# Changing a minibinder against a Cyanophyceae SRPBCC domain-containing protein

The target is an SRPBCC domain-containing protein from Cyanophyceae.

Target sequence: MNTSSEDPLAIAQEIDIAASCTDVWQVLSDLAAHNSWNSAFHVEAAPTPLQPGAQVRICAAPDTDQARVFTAEILDVVAPTLLSWRGGQPGVFEGIHRFELYELEPQQTRLVNRETFSGEMAAEVLQMSRAALTAEFDVFNQALKHNVESVYG

Starting binder: SRRRDVRRIARHIIFLLRSPPDEGDLRDAADEIRSYLKRERRSLARAYRRRGGDPRELRELLRELDELARLAERFERVLRRFQRRRRRRRR

All structures and binding effects described here are computed predictions rather than measurements.

## F75W+F82S

F75W+F82S is predicted to be neutral, so the starting binder remains the template, the design that receives the next changes. In binder helix 3, Phe75 rests against target Val92, Phe93 and Met121, and Phe82 against target Gly91 and Val92. Both replacements only graze the target, and the contacts do not explain why this costs nothing.

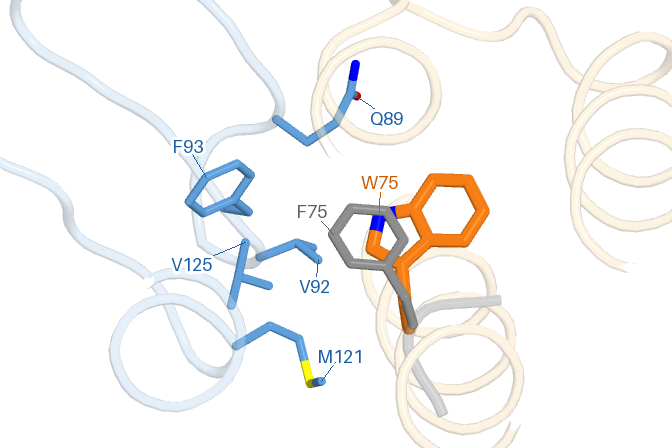
F75W is shown near target Val92, Phe93 and Met121, with the old side chain gray, the new one orange and target residues blue. The close-ups each come from a single predicted structure, whose polar contacts are dashed; the text counts only contacts that most of the models share.

## I14M+L16E

I14M+L16E is expected to be a far weaker binder and is dropped. In helix 1, Ile14 meets target Ser129 and Leu16 meets target Arg68. Glutamate might seem a natural partner for arginine, but the variant cannot be placed reliably on the target, leaving the cause unclear.

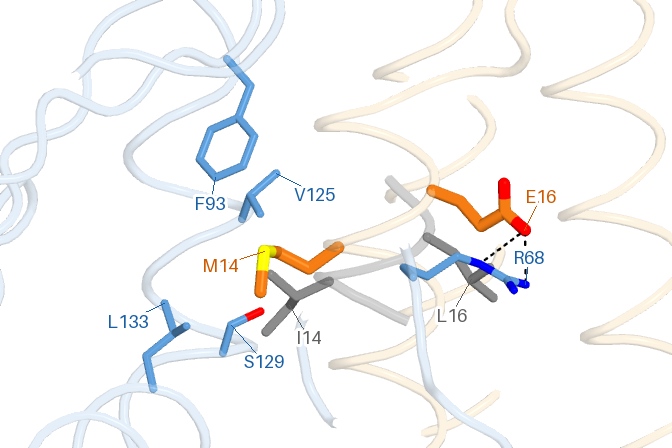
I14M+L16E is shown with target Arg68, Phe93, Val125, Ser129 and Leu133.

## H12Y

On its own, H12Y is predicted to be harmful, and the template keeps histidine. His12 in helix 1 lies against target Gln66 and hydrogen-bonds to it. The larger tyrosine may fit poorly there, though its placement is too uncertain to tell.

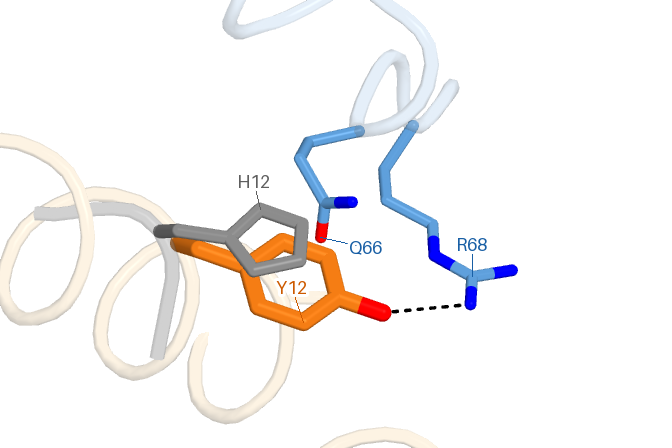
H12Y is shown beside target Gln66 and Arg68.

## A10T+L16F

A10T+L16F is predicted to be beneficial and becomes the template. In helix 1, Ala10 only brushes target Met128, whereas Thr10 sits against target Ser129 and Ala132. Phe16 keeps leucine's contact with target Arg68, a plausible partner for an aromatic ring. Binder Pro20 and Glu67 also gain contacts with target Gln89 and Met128, respectively. Fuller packing may explain the gain, but neither change is tested alone.

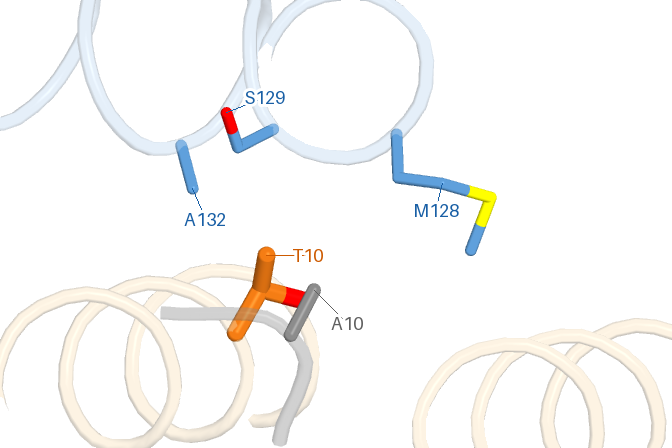
A10T is shown with target Met128, Ser129 and Ala132.

## R7L+F82H

Superior by the score, R7L+F82H is carried forward. Leu7 in helix 1 covers target Ala131 and Ala132 as arginine does, and may better suit these nonpolar residues. His82 preserves the ring contact with target Gly91 and Val92 while adding a hydrogen bond to target Glu120, which phenylalanine's side chain cannot make. Binder Phe75 also reaches target Val125. Either change could be responsible.

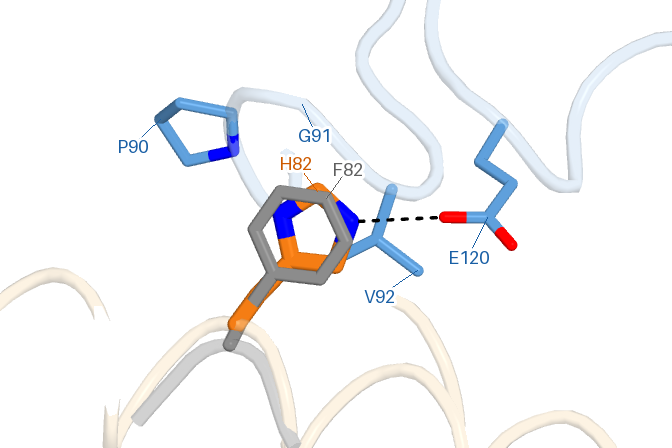
F82H is shown with target Pro90, Gly91, Val92 and Glu120.

## R8Q+R39K+E67M

R8Q+R39K+E67M is predicted to be harmless but is not adopted. Binder Gln8 gives up arginine's salt bridge to target Asp63, and Lys39 in helix 2 loses a faint contact with target Gln66. Met67 in helix 3 meets target Met128, as glutamate does. The salt bridge appears dispensable, unless shifts in packing elsewhere compensate.

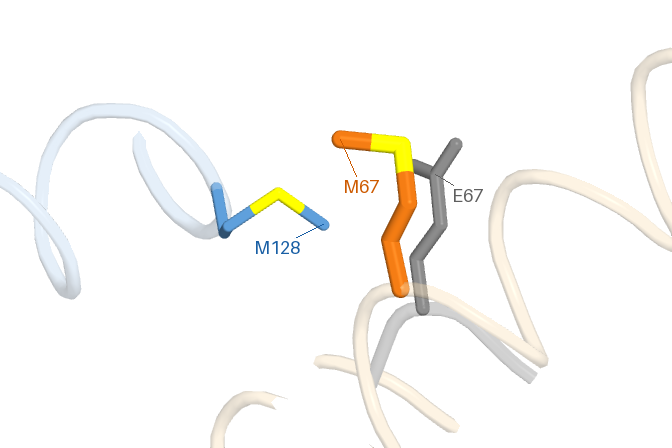
E67M is shown next to target Met128.

## R8S+F16D+R86H

The variant R8S+F16D+R86H is expected to be a weaker binder, so the template stands. Binder Asp16 forms a salt bridge with target Arg68, while Ser8 loses the one to target Asp63 and His86 loses a glancing contact with target Pro90. Since the previous variant tolerates losing Arg8, removal of the Phe16 ring is a reasonable suspect. An exposed charge pair need not repay the loss of a broad nonpolar surface.

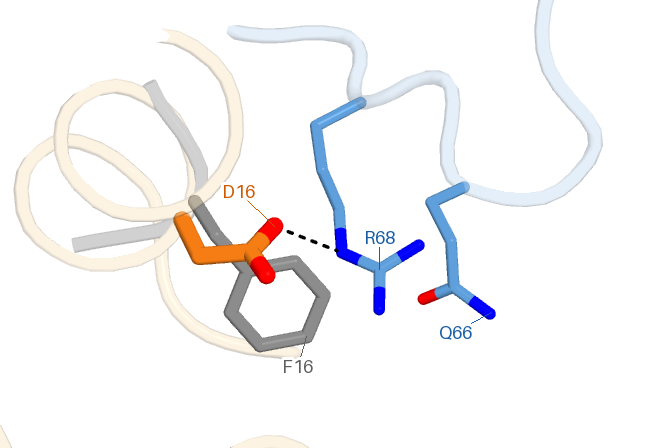
F16D is shown with target Gln66 and Arg68.

## L17Q+P20E+L79Q

L17Q+P20E+L79Q is predicted to be strongly deleterious and is discarded. All three binder positions border target Gln89. Gln17 gains a backbone hydrogen bond to it, and Gln79 in helix 3 adds a hydrogen bond while staying in contact, but Glu20 in the loop loses most of proline's packing. The new bonds may not offset the cost of burying polar groups, and the lost leucines may also support the binder's fold.

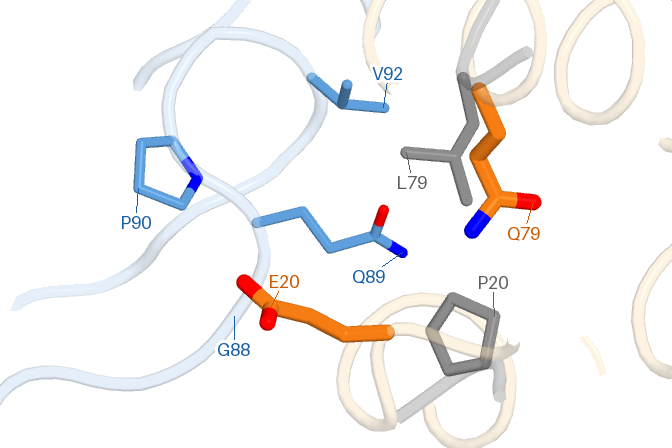
L79Q and P20E are shown with target Gly88, Gln89, Pro90 and Val92.

## F16Y+E64D

F16Y+E64D is level with the template by the score and is not kept. Binder Tyr16 leans on target Arg68 just as phenylalanine does, suggesting that either ring serves. Asp64 in helix 3 loses only a marginal contact with target Met128.

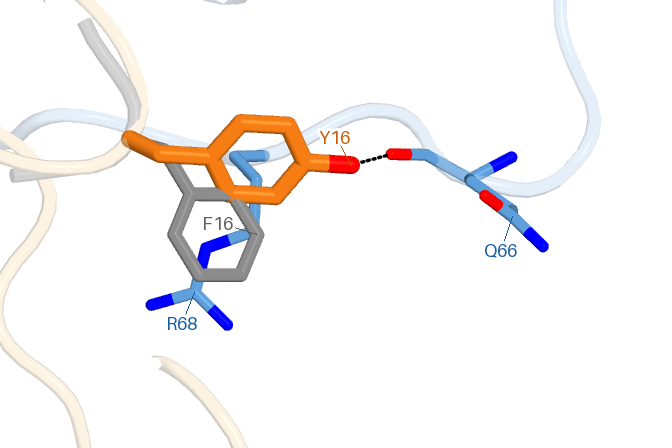
F16Y is shown beside target Gln66 and Arg68.

## R8Y+Y36P

R8Y+Y36P is far inferior by the score and is set aside. Binder Tyr8 trades the salt bridge to target Asp63 for light contact with target Thr64 and Gln66. Binder position 36 skims Gln66 both before and after, but proline lacks the backbone hydrogen that a helix needs and may distort helix 2. That would fit the more distant losses, including those between binder Phe75 and target Phe93 and Val125.

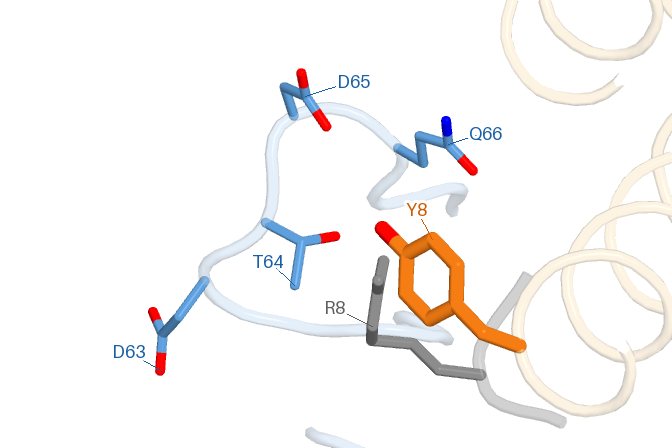
R8Y is shown with target Asp63, Thr64, Asp65 and Gln66.

## E64D+L71E

E64D+L71E is predicted to be very harmful, leaving the template unchanged. Leu71 in helix 3 nestles against target Glu124, Val125 and Met128. Glu71 loses the valine contact and brings a negative charge close to Glu124. E64D again removes only a faint contact and is tolerated alongside F16Y, so repulsion and poorer packing at position 71 are the likely causes.

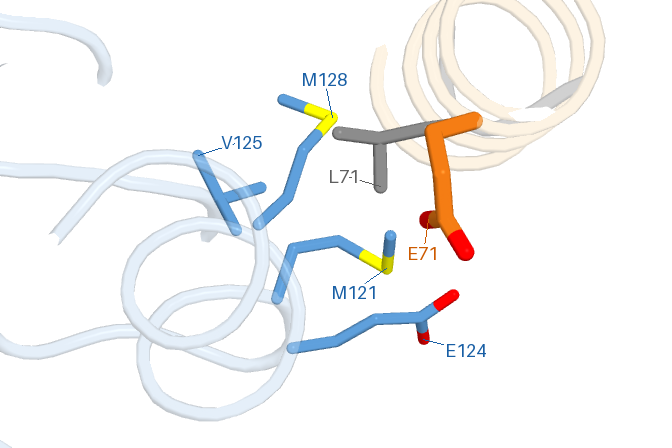
L71E is shown with target Met121, Glu124, Val125 and Met128.

## L17F

The single change L17F is expected to give a stronger binder and enters the template. Leu17 in helix 1 hardly reaches target Gln89, whereas Phe17 settles against target Phe93, Val125 and Met128. The larger ring probably fills this hydrophobic patch better. Nearby contacts shift too: binder His12 regains its hydrogen bond to target Gln66, while binder Phe16 loses its packing against target Arg68.

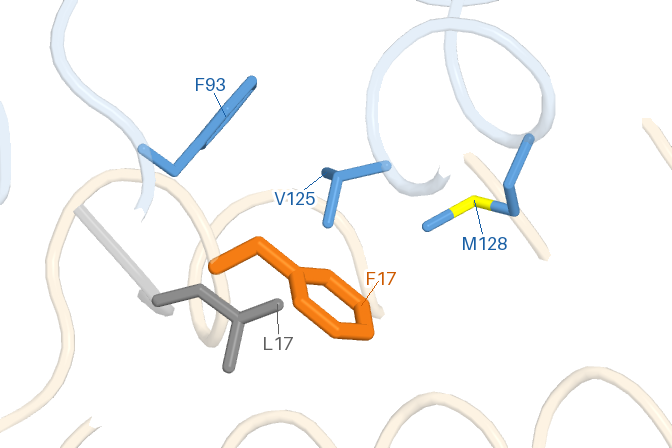
L17F is shown with target Phe93, Val125 and Met128.

## L7I+I14A

L7I+I14A is predicted to be neutral and is not carried forward. Binder Ile7 covers target Ala131 and Ala132 as leucine does. Binder Ala14 loses the contact with target Ser129 and only brushes target Arg68, suggesting that bulk at position 14 is not essential.

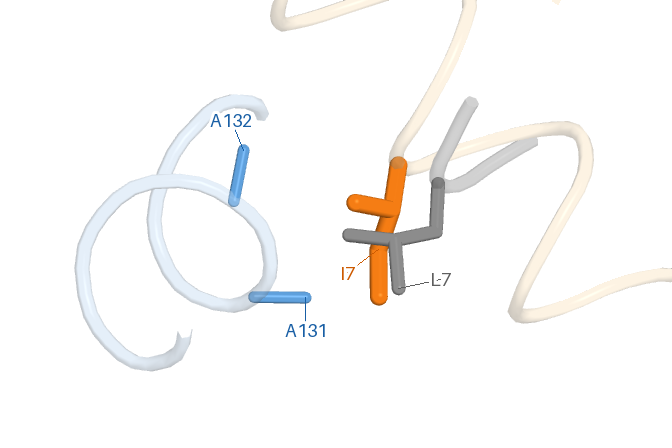
L7I is shown against target Ala131 and Ala132.

## H12F+F15Y+L71F

A far weaker binder is expected from H12F+F15Y+L71F, and the template stays. Binder Phe12 still touches target Gln66 but loses the hydrogen bond. Tyr15 in helix 1 exchanges contact with target Ala61 for a hydrogen bond to target Glu136, and binder Phe71 additionally reaches target Met121. However, binder Phe17 loses its whole hydrophobic patch. The ring at 71 may crowd it out, since both positions use target Val125 and Met128, but no variant isolates this effect.

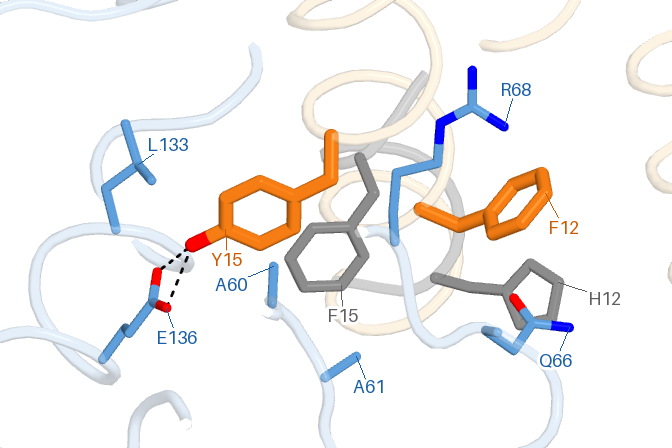
F15Y and H12F are shown with target Ala60, Ala61, Gln66, Arg68 and Glu136.

## F75K+R86K

F75K+R86K is predicted to be highly deleterious and is dropped. Binder Phe75 spans target Val92, Phe93, Met121 and Val125, of which Lys75 retains only Met121. Binder Lys86 loses just a slight contact with target Pro90. Because the earlier Trp75 variant is tolerated despite sparse contacts, placing a charge in this nonpolar site probably matters more than lost packing alone.

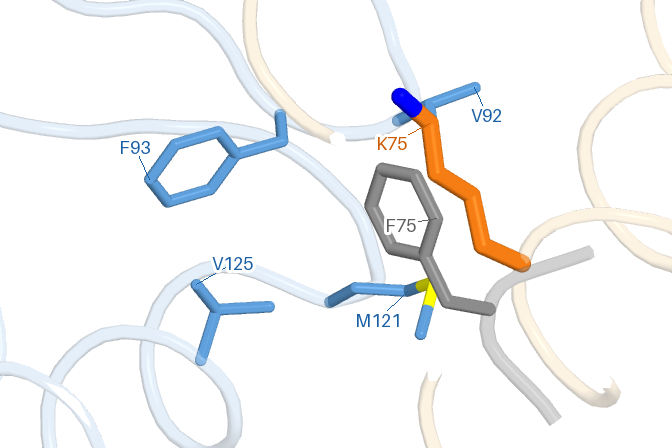
F75K is shown with target Val92, Phe93, Met121 and Val125.

## H12D+F15D+P20I

H12D+F15D+P20I is predicted to be helpful and becomes the template. Binder Asp12 stays against target Gln66 without the hydrogen bond. Binder Asp15 keeps target Ala60, loses Ala61 and Arg68, and lies near the like charge of target Glu136. In the binder loop, Ile20 replaces proline's packing with a backbone hydrogen bond to target Gln89.

Binder Arg11, Ile14 and Phe16 gain contacts with target Glu136, Phe93 and Arg68, respectively, although Phe17 parts from Phe93. These gains and the loop bond may outweigh the losses, but the contacts show no clear benefit from either aspartate.

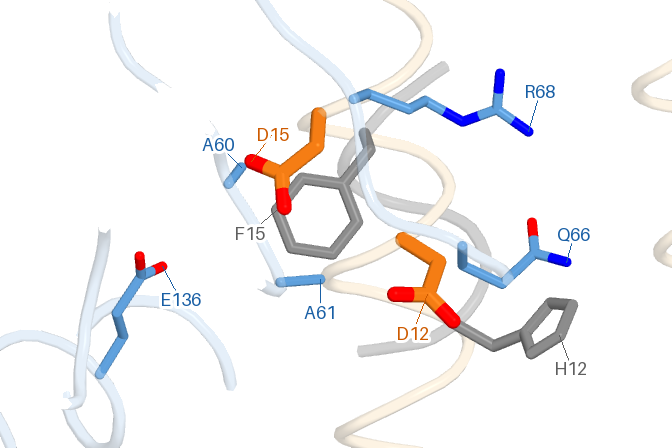
F15D and H12D are shown with target Ala60, Ala61, Gln66, Arg68 and Glu136.

## A29T+A30L

A29T+A30L is predicted to be harmless and is not adopted. Neither helix 2 position has a lasting contact with the target before or after, which probably explains the lack of effect.

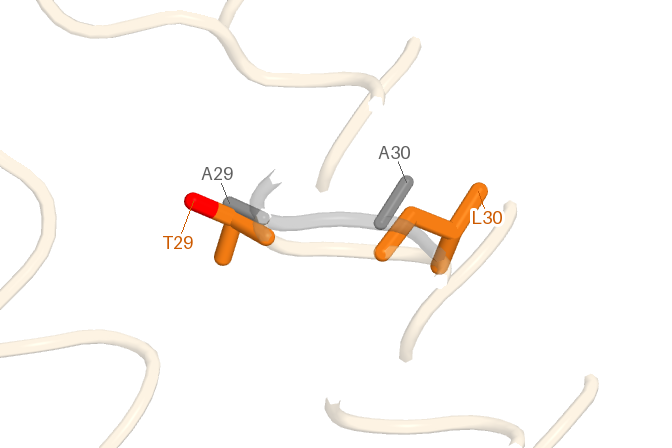
A29T+A30L is shown with no target residue close enough to draw.

## D15G+L26A+R77K

By the score, D15G+L26A+R77K roughly equals the template, which is retained. Binder positions 26 and 77 make no steady contact with the target in either form. Binder Gly15 removes the like charge near target Glu136 but only grazes target Ala60 and Arg68. These effects may cancel, or the side chain at 15 may matter little.

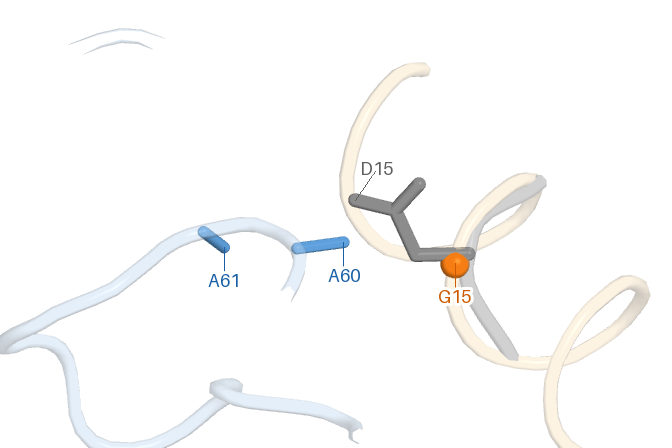
D15G is shown with target Ala60 and Ala61.

## The final design

The best design overall carries R7L+A10T+H12D+F15D+L16F+L17F+P20I+F82H. It is expected to be a far stronger binder than the starting design, and its interface is predicted with confidence.

Final binder: SRRRDVLRITRDIIDFFRSIPDEGDLRDAADEIRSYLKRERRSLARAYRRRGGDPRELRELLRELDELARLAERFERVLRRHQRRRRRRRR

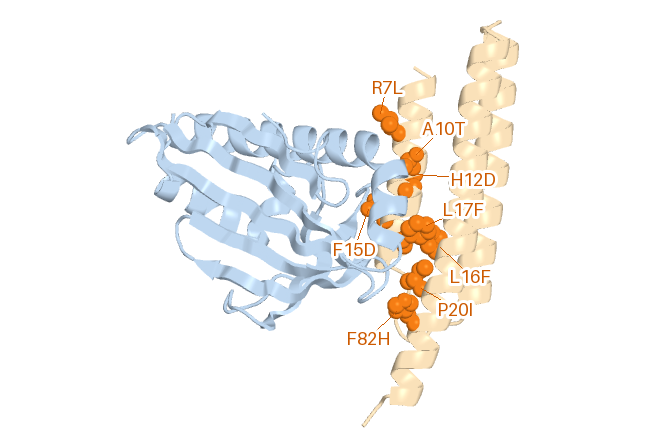
The final complex is shown with the target pale blue, the binder pale orange and side chains that differ from the start as orange spheres.

## What this target wants from a binder

The predictions favor a hydrophobic center, built from binder helices 1 and 3, over target Val92, Phe93, Met121, Val125 and Met128. They favor leucine at 71 and aromatic rings at 17 and 75, with L17F the only gain traced to a single change.

Around that center, the favored binder has an aliphatic residue at 7 against target Ala131 and Ala132, threonine at 10 by target Ser129, an aromatic ring at 16 on target Arg68, and histidine at 82 bonded to target Glu120. Binder positions 17 and 20 make backbone hydrogen bonds with target Gln89. Binder Arg18, Glu32, Arg74 and Arg81 form salt bridges with target Glu115, Arg68, Glu124 and Glu120, respectively, though none of the four is varied. Small side chains appear acceptable at binder positions 14 and 15.

The predictions disfavor variants with a charge at 71 or 75, an acid at 16, tyrosine or phenylalanine at 12, or proline within helix 2. Extra bulk at 71 and polar replacements at 17, 20 and 79 also look risky. Most of these warnings come from combined changes, but together they suggest preserving the hydrophobic center before adding hydrogen bonds or salt bridges.